User: The target is RlpA, a probable endolytic peptidoglycan transglycosylase from the FCB group of bacteria, and the binder is an 82-residue minibinder.

Target sequence, possibly a single domain: MTQSDEQIRETLNSSEYCVYQKGKASYYCDKLHGRKTASGERYNKQDLTAAHRKLPFNTRVKVTNILTKQSVVVRINDRGPFVKNRVIDVSRAAAEMIGLIKAGVAEVVIEIKEVES

Starting binder: QNLDAYRYHVELRRADDTLVAQASSDPALFAEILRAFIRRYLPPGEVDEDALVEAVEADPRLNLNVQLDGDDVLRVYSTRIQ

This is the structural model for those sequences.
């Protein structure tokens, strides 16, 4: 309990990110490698990218797997997912970095930098 | 004056590579086709139907690859007729 609070506090203090959204994440299957995303870029499973319904393309977000406590920063270059209660799909490389591959779906926290235009 | 003709497609590719597909040149009818297609071929609730239709109505030429459970893929896209 005490360590859980400390880990949460340290995560927030060690990054310039603010909590934007919480929900379930999954990752792209390898079949989608090389296919055009909604941004017009091709999905590359080795890049740190993600799909989000509404965030502007090229927004960088920090995705933290609540169970593993692992985080990765990804760049939004696609739209989706369109599955209820799923808030983000990340690239395979990003999923490997946050321990998402075995589970397939995990609860995450999405954080975005406060950016002054 | 800006009446480019497009065909709007929905395709479901199963993990075993079976493909079912439907298309329309009428964007308003395509929203109905998309809902009917989802309801016919996919379990209830697997796709957030309202969110997908909203995205398609906002930009019907948006290229979408919707990954589903079991590595099925629902693809929504358009092609130019001429």
């Amino acid at each position: 309990m005490t360590q859980s609070d400390e880990q949460i506090r340290e995560t927030l203090n060690s990054s310039e990110y603010c909590v934007y959204q919480k929900g379930k994440a999954s990752y792209y299957c390898d079949k989608l490698h090389g296919r055009k995303t909604a941004s017009g870029e091709r999905y590359n499973k080795q890049d740190l990218t993600a799909a989000h319904r509404k965030l502007p393309f090229n927004t960088r977000v920090k995705v933290t797997n609540i169970l593993t406590k692992q985080s990765v920063v990804v760049r939004i270059n696609d739209r989706g997912p369109f599955v209820k209660n799923r808030v983000i799909d990340v690239s395979r490389a990003a999923a490997e970095m946050i321990g998402l591959i075995k589970a397939g779906v995990a609860e995450v926290v999405i954080e975005i930098k406060e950016v002054e235009s | 004056q800006n009446l480019d003709a497009y065909r709007y497609h929905v395709e479901l590719r199963r993990a075993d590579d079976t493909l079912v597909a439907q298309a329309s040149s009428d964007p308003a009818l395509f929203a109905e086709i998309l809902r009917a297609f989802i309801r016919r071929y996919l379990p209830p609730g697997e796709v957030d139907e309202d969110a997908l239709v909203e995205a398609v109505e906002a930009d019907p030429r948006l290229n979408l690859n919707v990954q589903l459970d079991g590595d099925d893929v629902l693809r929504v896209y358009s092609t130019r007729i001429q």

Where does the binder sit?

Advisor: It covers a site made largely of target loops and strands, including Y27 to A38, R53 and R79 to K84. Binder L52, A55, L64 and V66 gather around target F82, while binder D48 forms a salt bridge with target R53. All structures and binding effects here are computed predictions, not measurements.

User: What does the swap V73I do?

Advisor: Binder V73, on strand 4, rests against target L32. The variant is predicted to bind more tightly and becomes the incumbent, the best design so far and the base for further swaps. Isoleucine keeps that contact and adds target K31, probably thanks to its extra carbon.

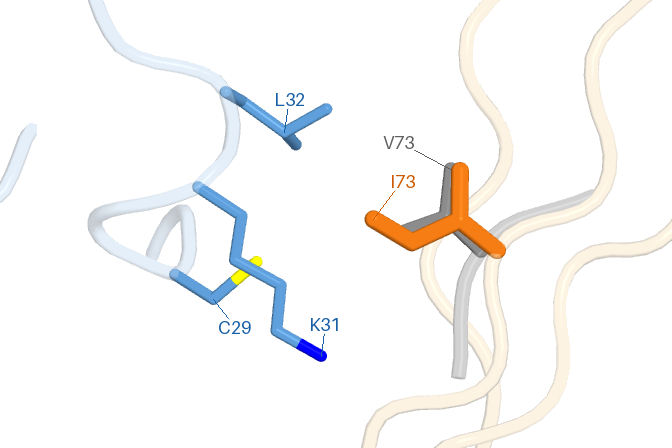
V73I beside target C29, K31 and L32, with the old side chain gray, the new one orange and target residues blue. In every panel, a dashed line is a polar contact in that particular model; some don't hold up in repeat predictions, and the text doesn't count them.

User: And L62Y?

Advisor: Binder L62 lies in a loop against target A38 and R79. Predicted binding is improved, and the swap is kept. Tyrosine retains both neighbors, reaches target F57 and hydrogen-bonds to target R79, which binder L64 now also meets. A ring with a polar tip seems to suit this partly aromatic, partly charged patch.

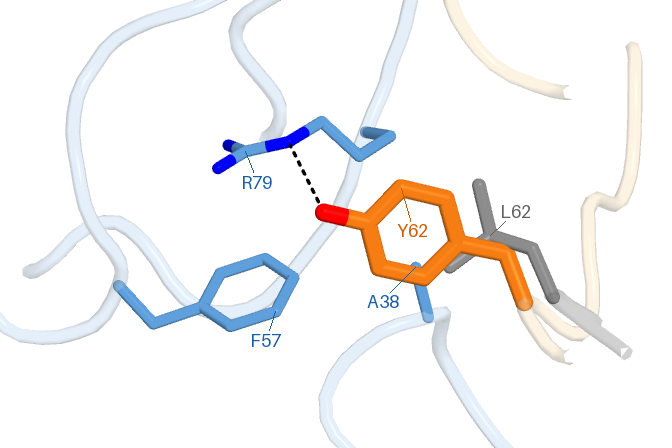
L62Y with target A38, F57 and R79.

User: What about E46A/A51V/Y62Q/L68F?

Advisor: Binder E46 grazes target F82, V83 and K84, A51 leans on target R53, Y62 occupies the patch just described, and L68 has no stable partner. The variant scores below the incumbent. V51 adds target F82, but Q62 only skims its patch, and salt bridges to target R53 and K54 disappear. Either loss could matter, though no swap is isolated.

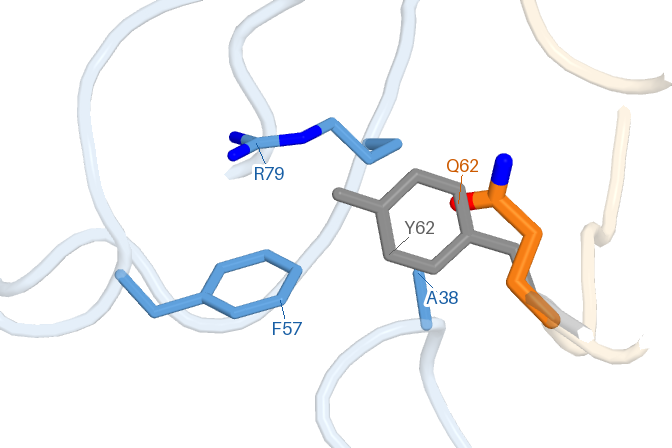
Y62Q with target A38, F57 and R79.

User: How does E46V/N65Y fare?

Advisor: Binder E46 only brushes the target, while N65, on strand 3, touches target L32 and hydrogen-bonds to the backbone of target K36. The pair comes out ahead in the prediction and is carried forward. V46 makes a backbone-to-backbone hydrogen bond with target K84. Y65 gives up the asparagine's bond but lies against target L32 and R35. Either the new bond or the ring's broad surface could explain the gain.

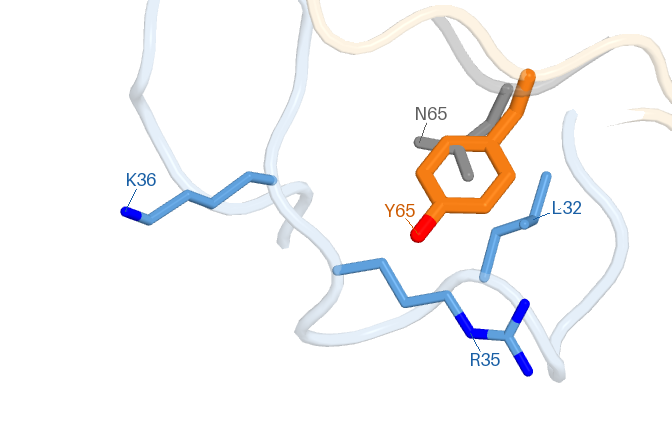
N65Y with target L32, R35 and K36.

User: What happens with D4S/H9F?

Advisor: Neither binder D4, in a loop, nor H9, on strand 1, has a lasting target contact. Predicted binding is reduced. The replacements have none either, so the contacts do not explain the drop.

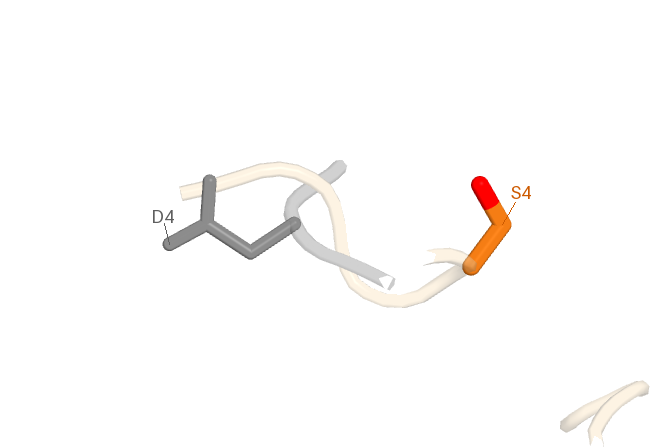
D4S, with the old binder laid onto the new pose and no target residue near enough to draw.

User: And L52A/Y62G/L64M/D71Y?

Advisor: Binder L52 and L64 flank target F82, Y62 covers target A38, F57 and R79, and D71 grazes target K31. This variant is predicted to bind far more weakly. M64 still meets target F82 and Y71 reaches target C29, but A52 hardly touches the target, G62 loses its patch, and binder N63 loses its hydrogen bond to target K36. Removing two large side chains plausibly outweighs new polar links to target K31 and R86.

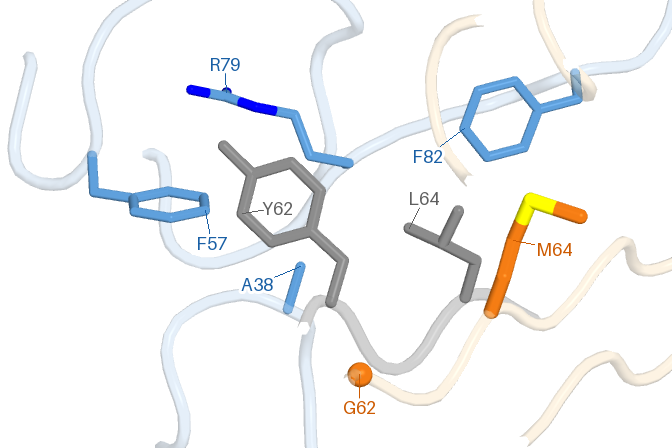
Y62G and L64M with target A38, F57, R79 and F82.

User: What does Y65Q do alone?

Advisor: Binder Y65 lies against target L32 and R35. The swap comes out behind in the prediction. Glutamine hydrogen-bonds to the backbone of target K36, but the ring's contacts go, as does binder N63's bond to that backbone. This suggests that covering the leucine and arginine is worth more here than a hydrogen bond.

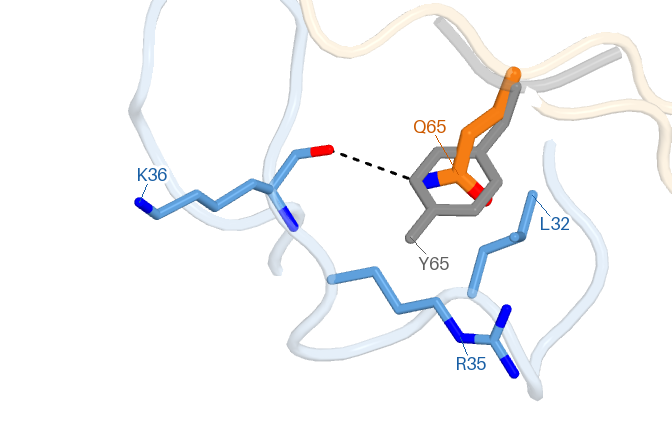
Y65Q with target L32, R35 and K36.

User: How about P27A/L42A/D69P/D71G?

Advisor: Of these binder residues, only D71 has even a light contact, with target K31. The variant scores above the incumbent and replaces it. None of the new residues holds the target. Elsewhere, binder R14 and A15 gain backbone hydrogen bonds to target K31 and binder D17 gains a salt bridge to target R35, while binder Q67 loses its bond to target Y27. Proline and glycine may adjust the backbone and how the binder sits, but no single swap can take the credit.

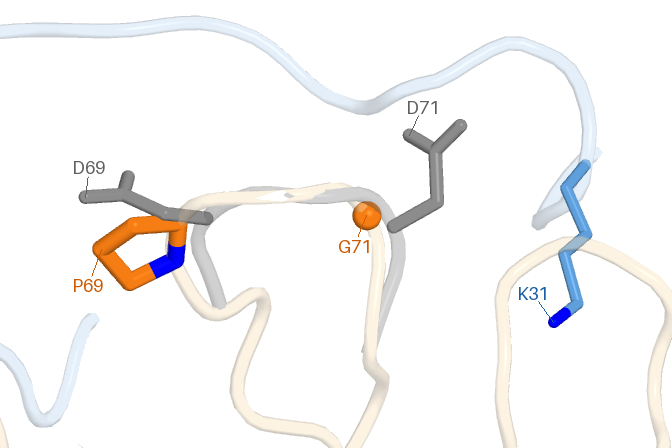
D71G and D69P with target K31.

User: And V46Q/V47P/N63Q/I73A?

Advisor: Binder V46 touches target V83 and bonds to target K84, V47 skims the same loop, N63 bonds to the backbone of target K36, and I73 meets target K31 and L32. By the model, this variant is far less likely to bind. No reliable placement emerges, so its contacts cannot be read. Disturbing several attachment points at once may be the cause.

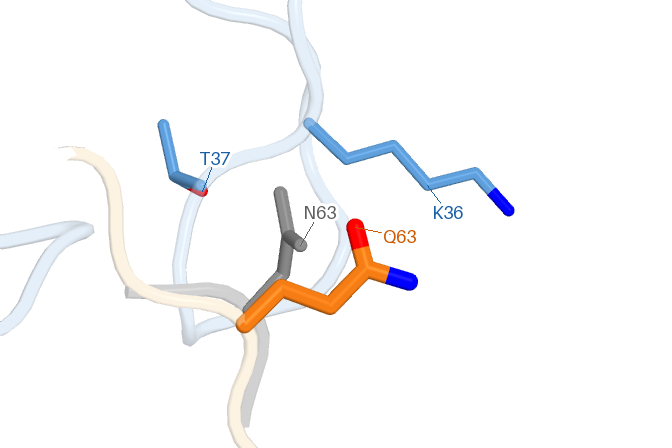
N63Q with target K36 and T37, the variant laid onto the earlier design's pose.

User: What about D4S by itself?

Advisor: Binder D4 still has no regular target partner. Predicted binding is essentially unchanged, and the incumbent stays. Serine finds no partner either. That hints at H9F as the source of the earlier drop, although the surrounding design has since changed.

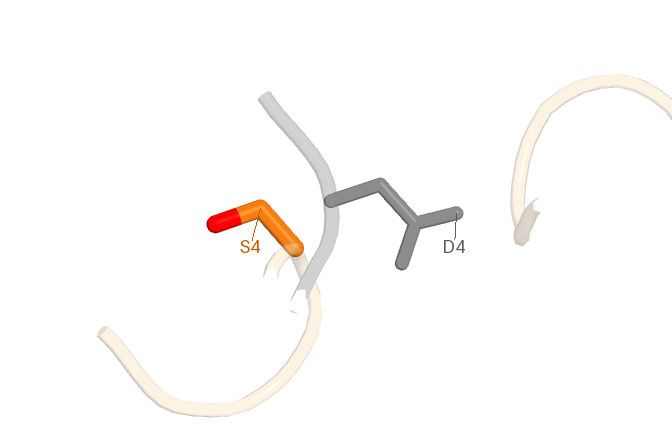
D4S, with no target residue close enough to draw.

User: And A23E?

Advisor: Binder A23, on strand 2, makes no consistent target contact. The variant scores about level with the incumbent and is not kept. Glutamate also stays unengaged, which may be why its charge is tolerated.

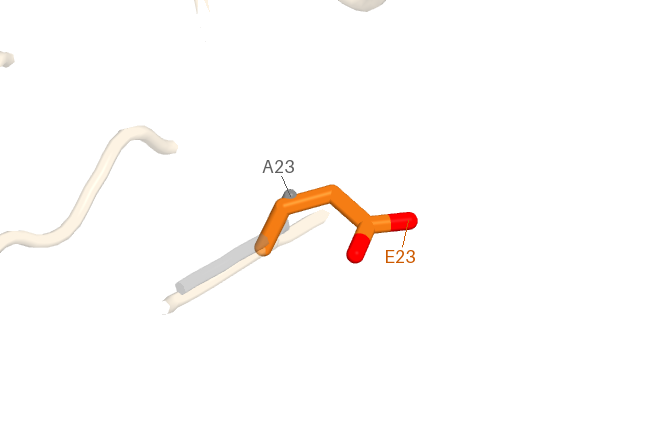
A23E, with no target residue in drawing range.

User: What comes of R14T/D17S/Y62D/L64I?

Advisor: Binder R14 has a backbone hydrogen bond to target K31, D17 forms salt bridges with target K31 and R35, Y62 fills its patch, and L64 meets target F82. Predicted binding is greatly reduced. I64 keeps its contact, but T14 only grazes target K31, S17 loses both bridges, and D62 retains only target A38. Lost charge pairing and lost aromatic surface are both plausible causes.

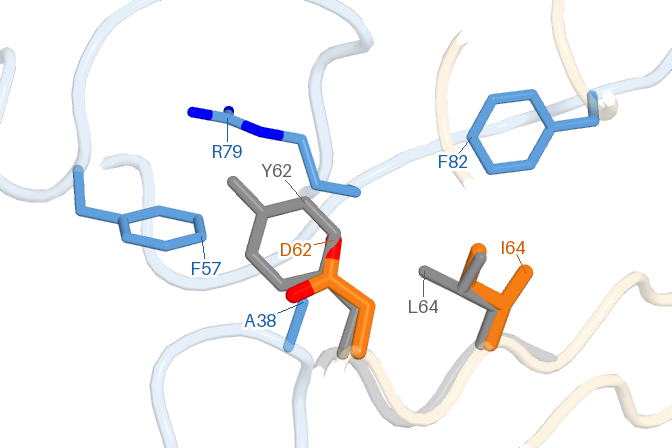
Y62D and L64I with target A38, F57, R79 and F82.

User: How does D59E/T79R do?

Advisor: Binder D59, in a loop, and T79, on strand 4, lack stable target contacts. The pair is predicted to bind more weakly. Neither replacement gains one, and binder Y62 loses its hold on target A38, F57 and R79, suggesting an indirect effect.

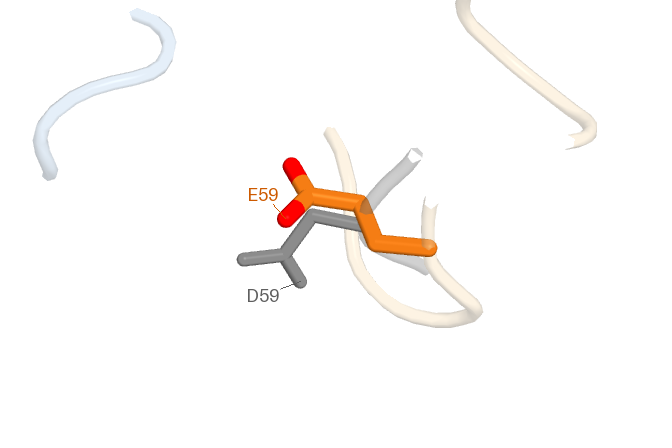
D59E from the paired swap, with no target residue near enough to show.

User: And D59E alone?

Advisor: Binder D59 has no target partner but lies three residues before Y62. This variant also scores below the incumbent. E59 stays off the target and the same Y62 contacts vanish, so T79R is not needed for that loss. The shorter aspartate may help shape the loop that presents the tyrosine.

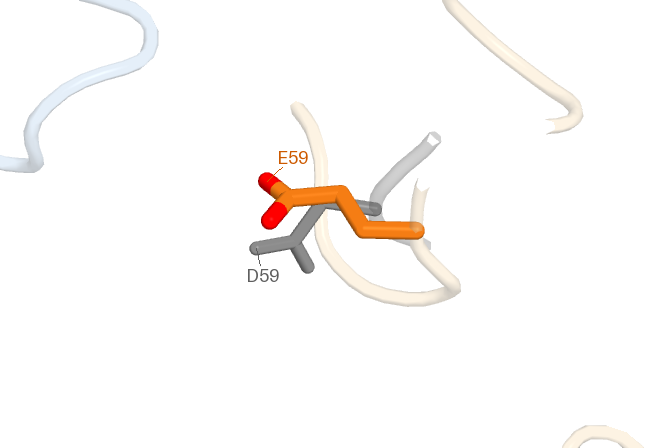
D59E alone, with no target residue near enough to show.

User: What does Y62W do?

Advisor: Binder Y62 sits against target A38, F57 and R79. Tryptophan comes out far behind in the prediction. It manages only a glancing contact with target A38. Being aromatic is apparently not enough: the double ring may fit poorly, and it lacks tyrosine's hydroxyl.

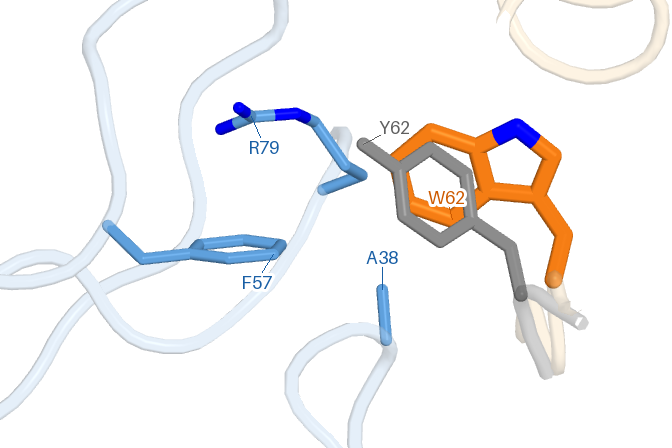
Y62W with target A38, F57 and R79.

User: What about D59E/R75H?

Advisor: Neither binder D59 nor R75, on strand 4, engages the target consistently. The model rates this variant less likely to bind. The new residues add no contacts, and binder Y62 again loses its patch. D59E does that alone, so the part played by R75H is unclear.

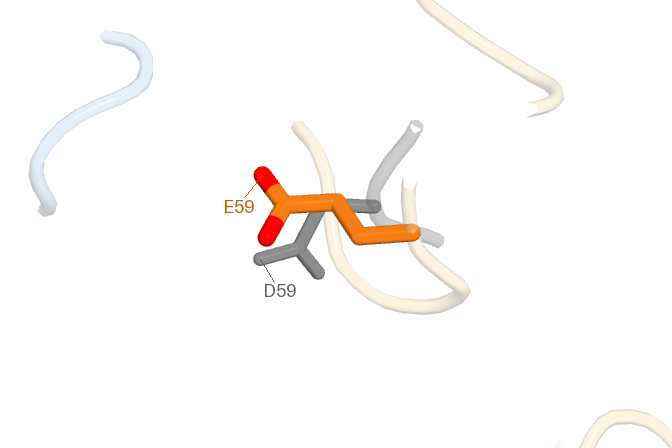
D59E from the variant carrying R75H, with no target residue close enough to draw.

User: And R14S/V47A/D48S/A51G?

Advisor: Binder R14 bonds to target K31, V47 brushes target F82 and K84, and A51 leans on target R53. Binder D48 forms a salt bridge with target R53, touches target K84 and shares a backbone hydrogen bond with target F82. The variant scores far below the incumbent, and the model cannot place it with confidence. Losing the acid and putting flexible glycine into helix 2 could both contribute, but their effects are not separated.

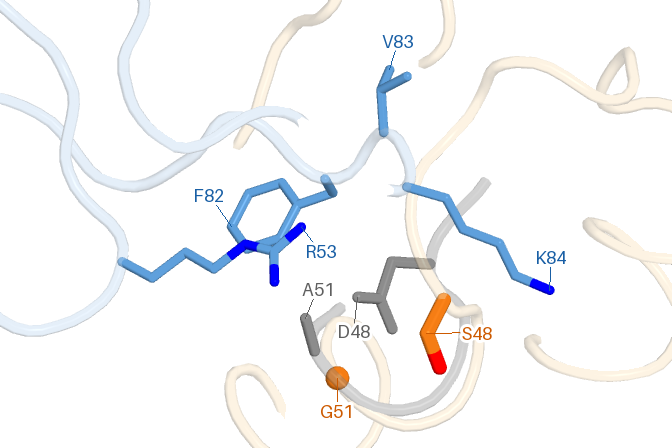
D48S and A51G with target R53, F82, V83 and K84, the variant laid onto the earlier design's pose.

User: Which design is best overall?

Advisor: It is the incumbent carrying P27A/L42A/E46V/L62Y/N65Y/D69P/D71G/V73I. It is predicted to bind far more tightly than the start, with a confidently modelled interface.

Final binder: QNLDAYRYHVELRRADDTLVAQASSDAALFAEILRAFIRRYAPPGVVDEDALVEAVEADPRYNLYVQLPGGDILRVYSTRIQ

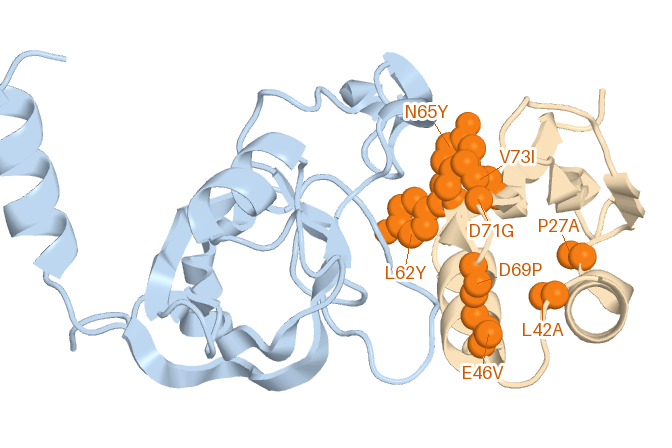
The final complex, with the target pale blue, the binder pale orange and side chains that differ from the start as orange spheres.

User: What does this target want from a binder?

Advisor: The predictions favor a hydrophobic cluster around target F82, supplied by binder L52, A55, L64 and V66. Single swaps support tyrosine at binder position 62 against target A38, F57 and R79, tyrosine at 65 against target L32 and R35, and isoleucine at 73 beside target K31 and L32.

The favored design also answers the site's positive charges with acids: binder D17 for target K31 and R35, D48 for target R53, and E54 for target K54. Binder R14, A15, V46, N63 and Q67 add hydrogen bonds involving backbone atoms. None of these polar contributions is tested alone.

The predictions argue against tryptophan at binder position 62, glutamine at 65 and glutamate at 59, even though that last position lies off the interface. Combined swaps also caution against glutamine, glycine or aspartate at 62, and against stripping several contacts at once.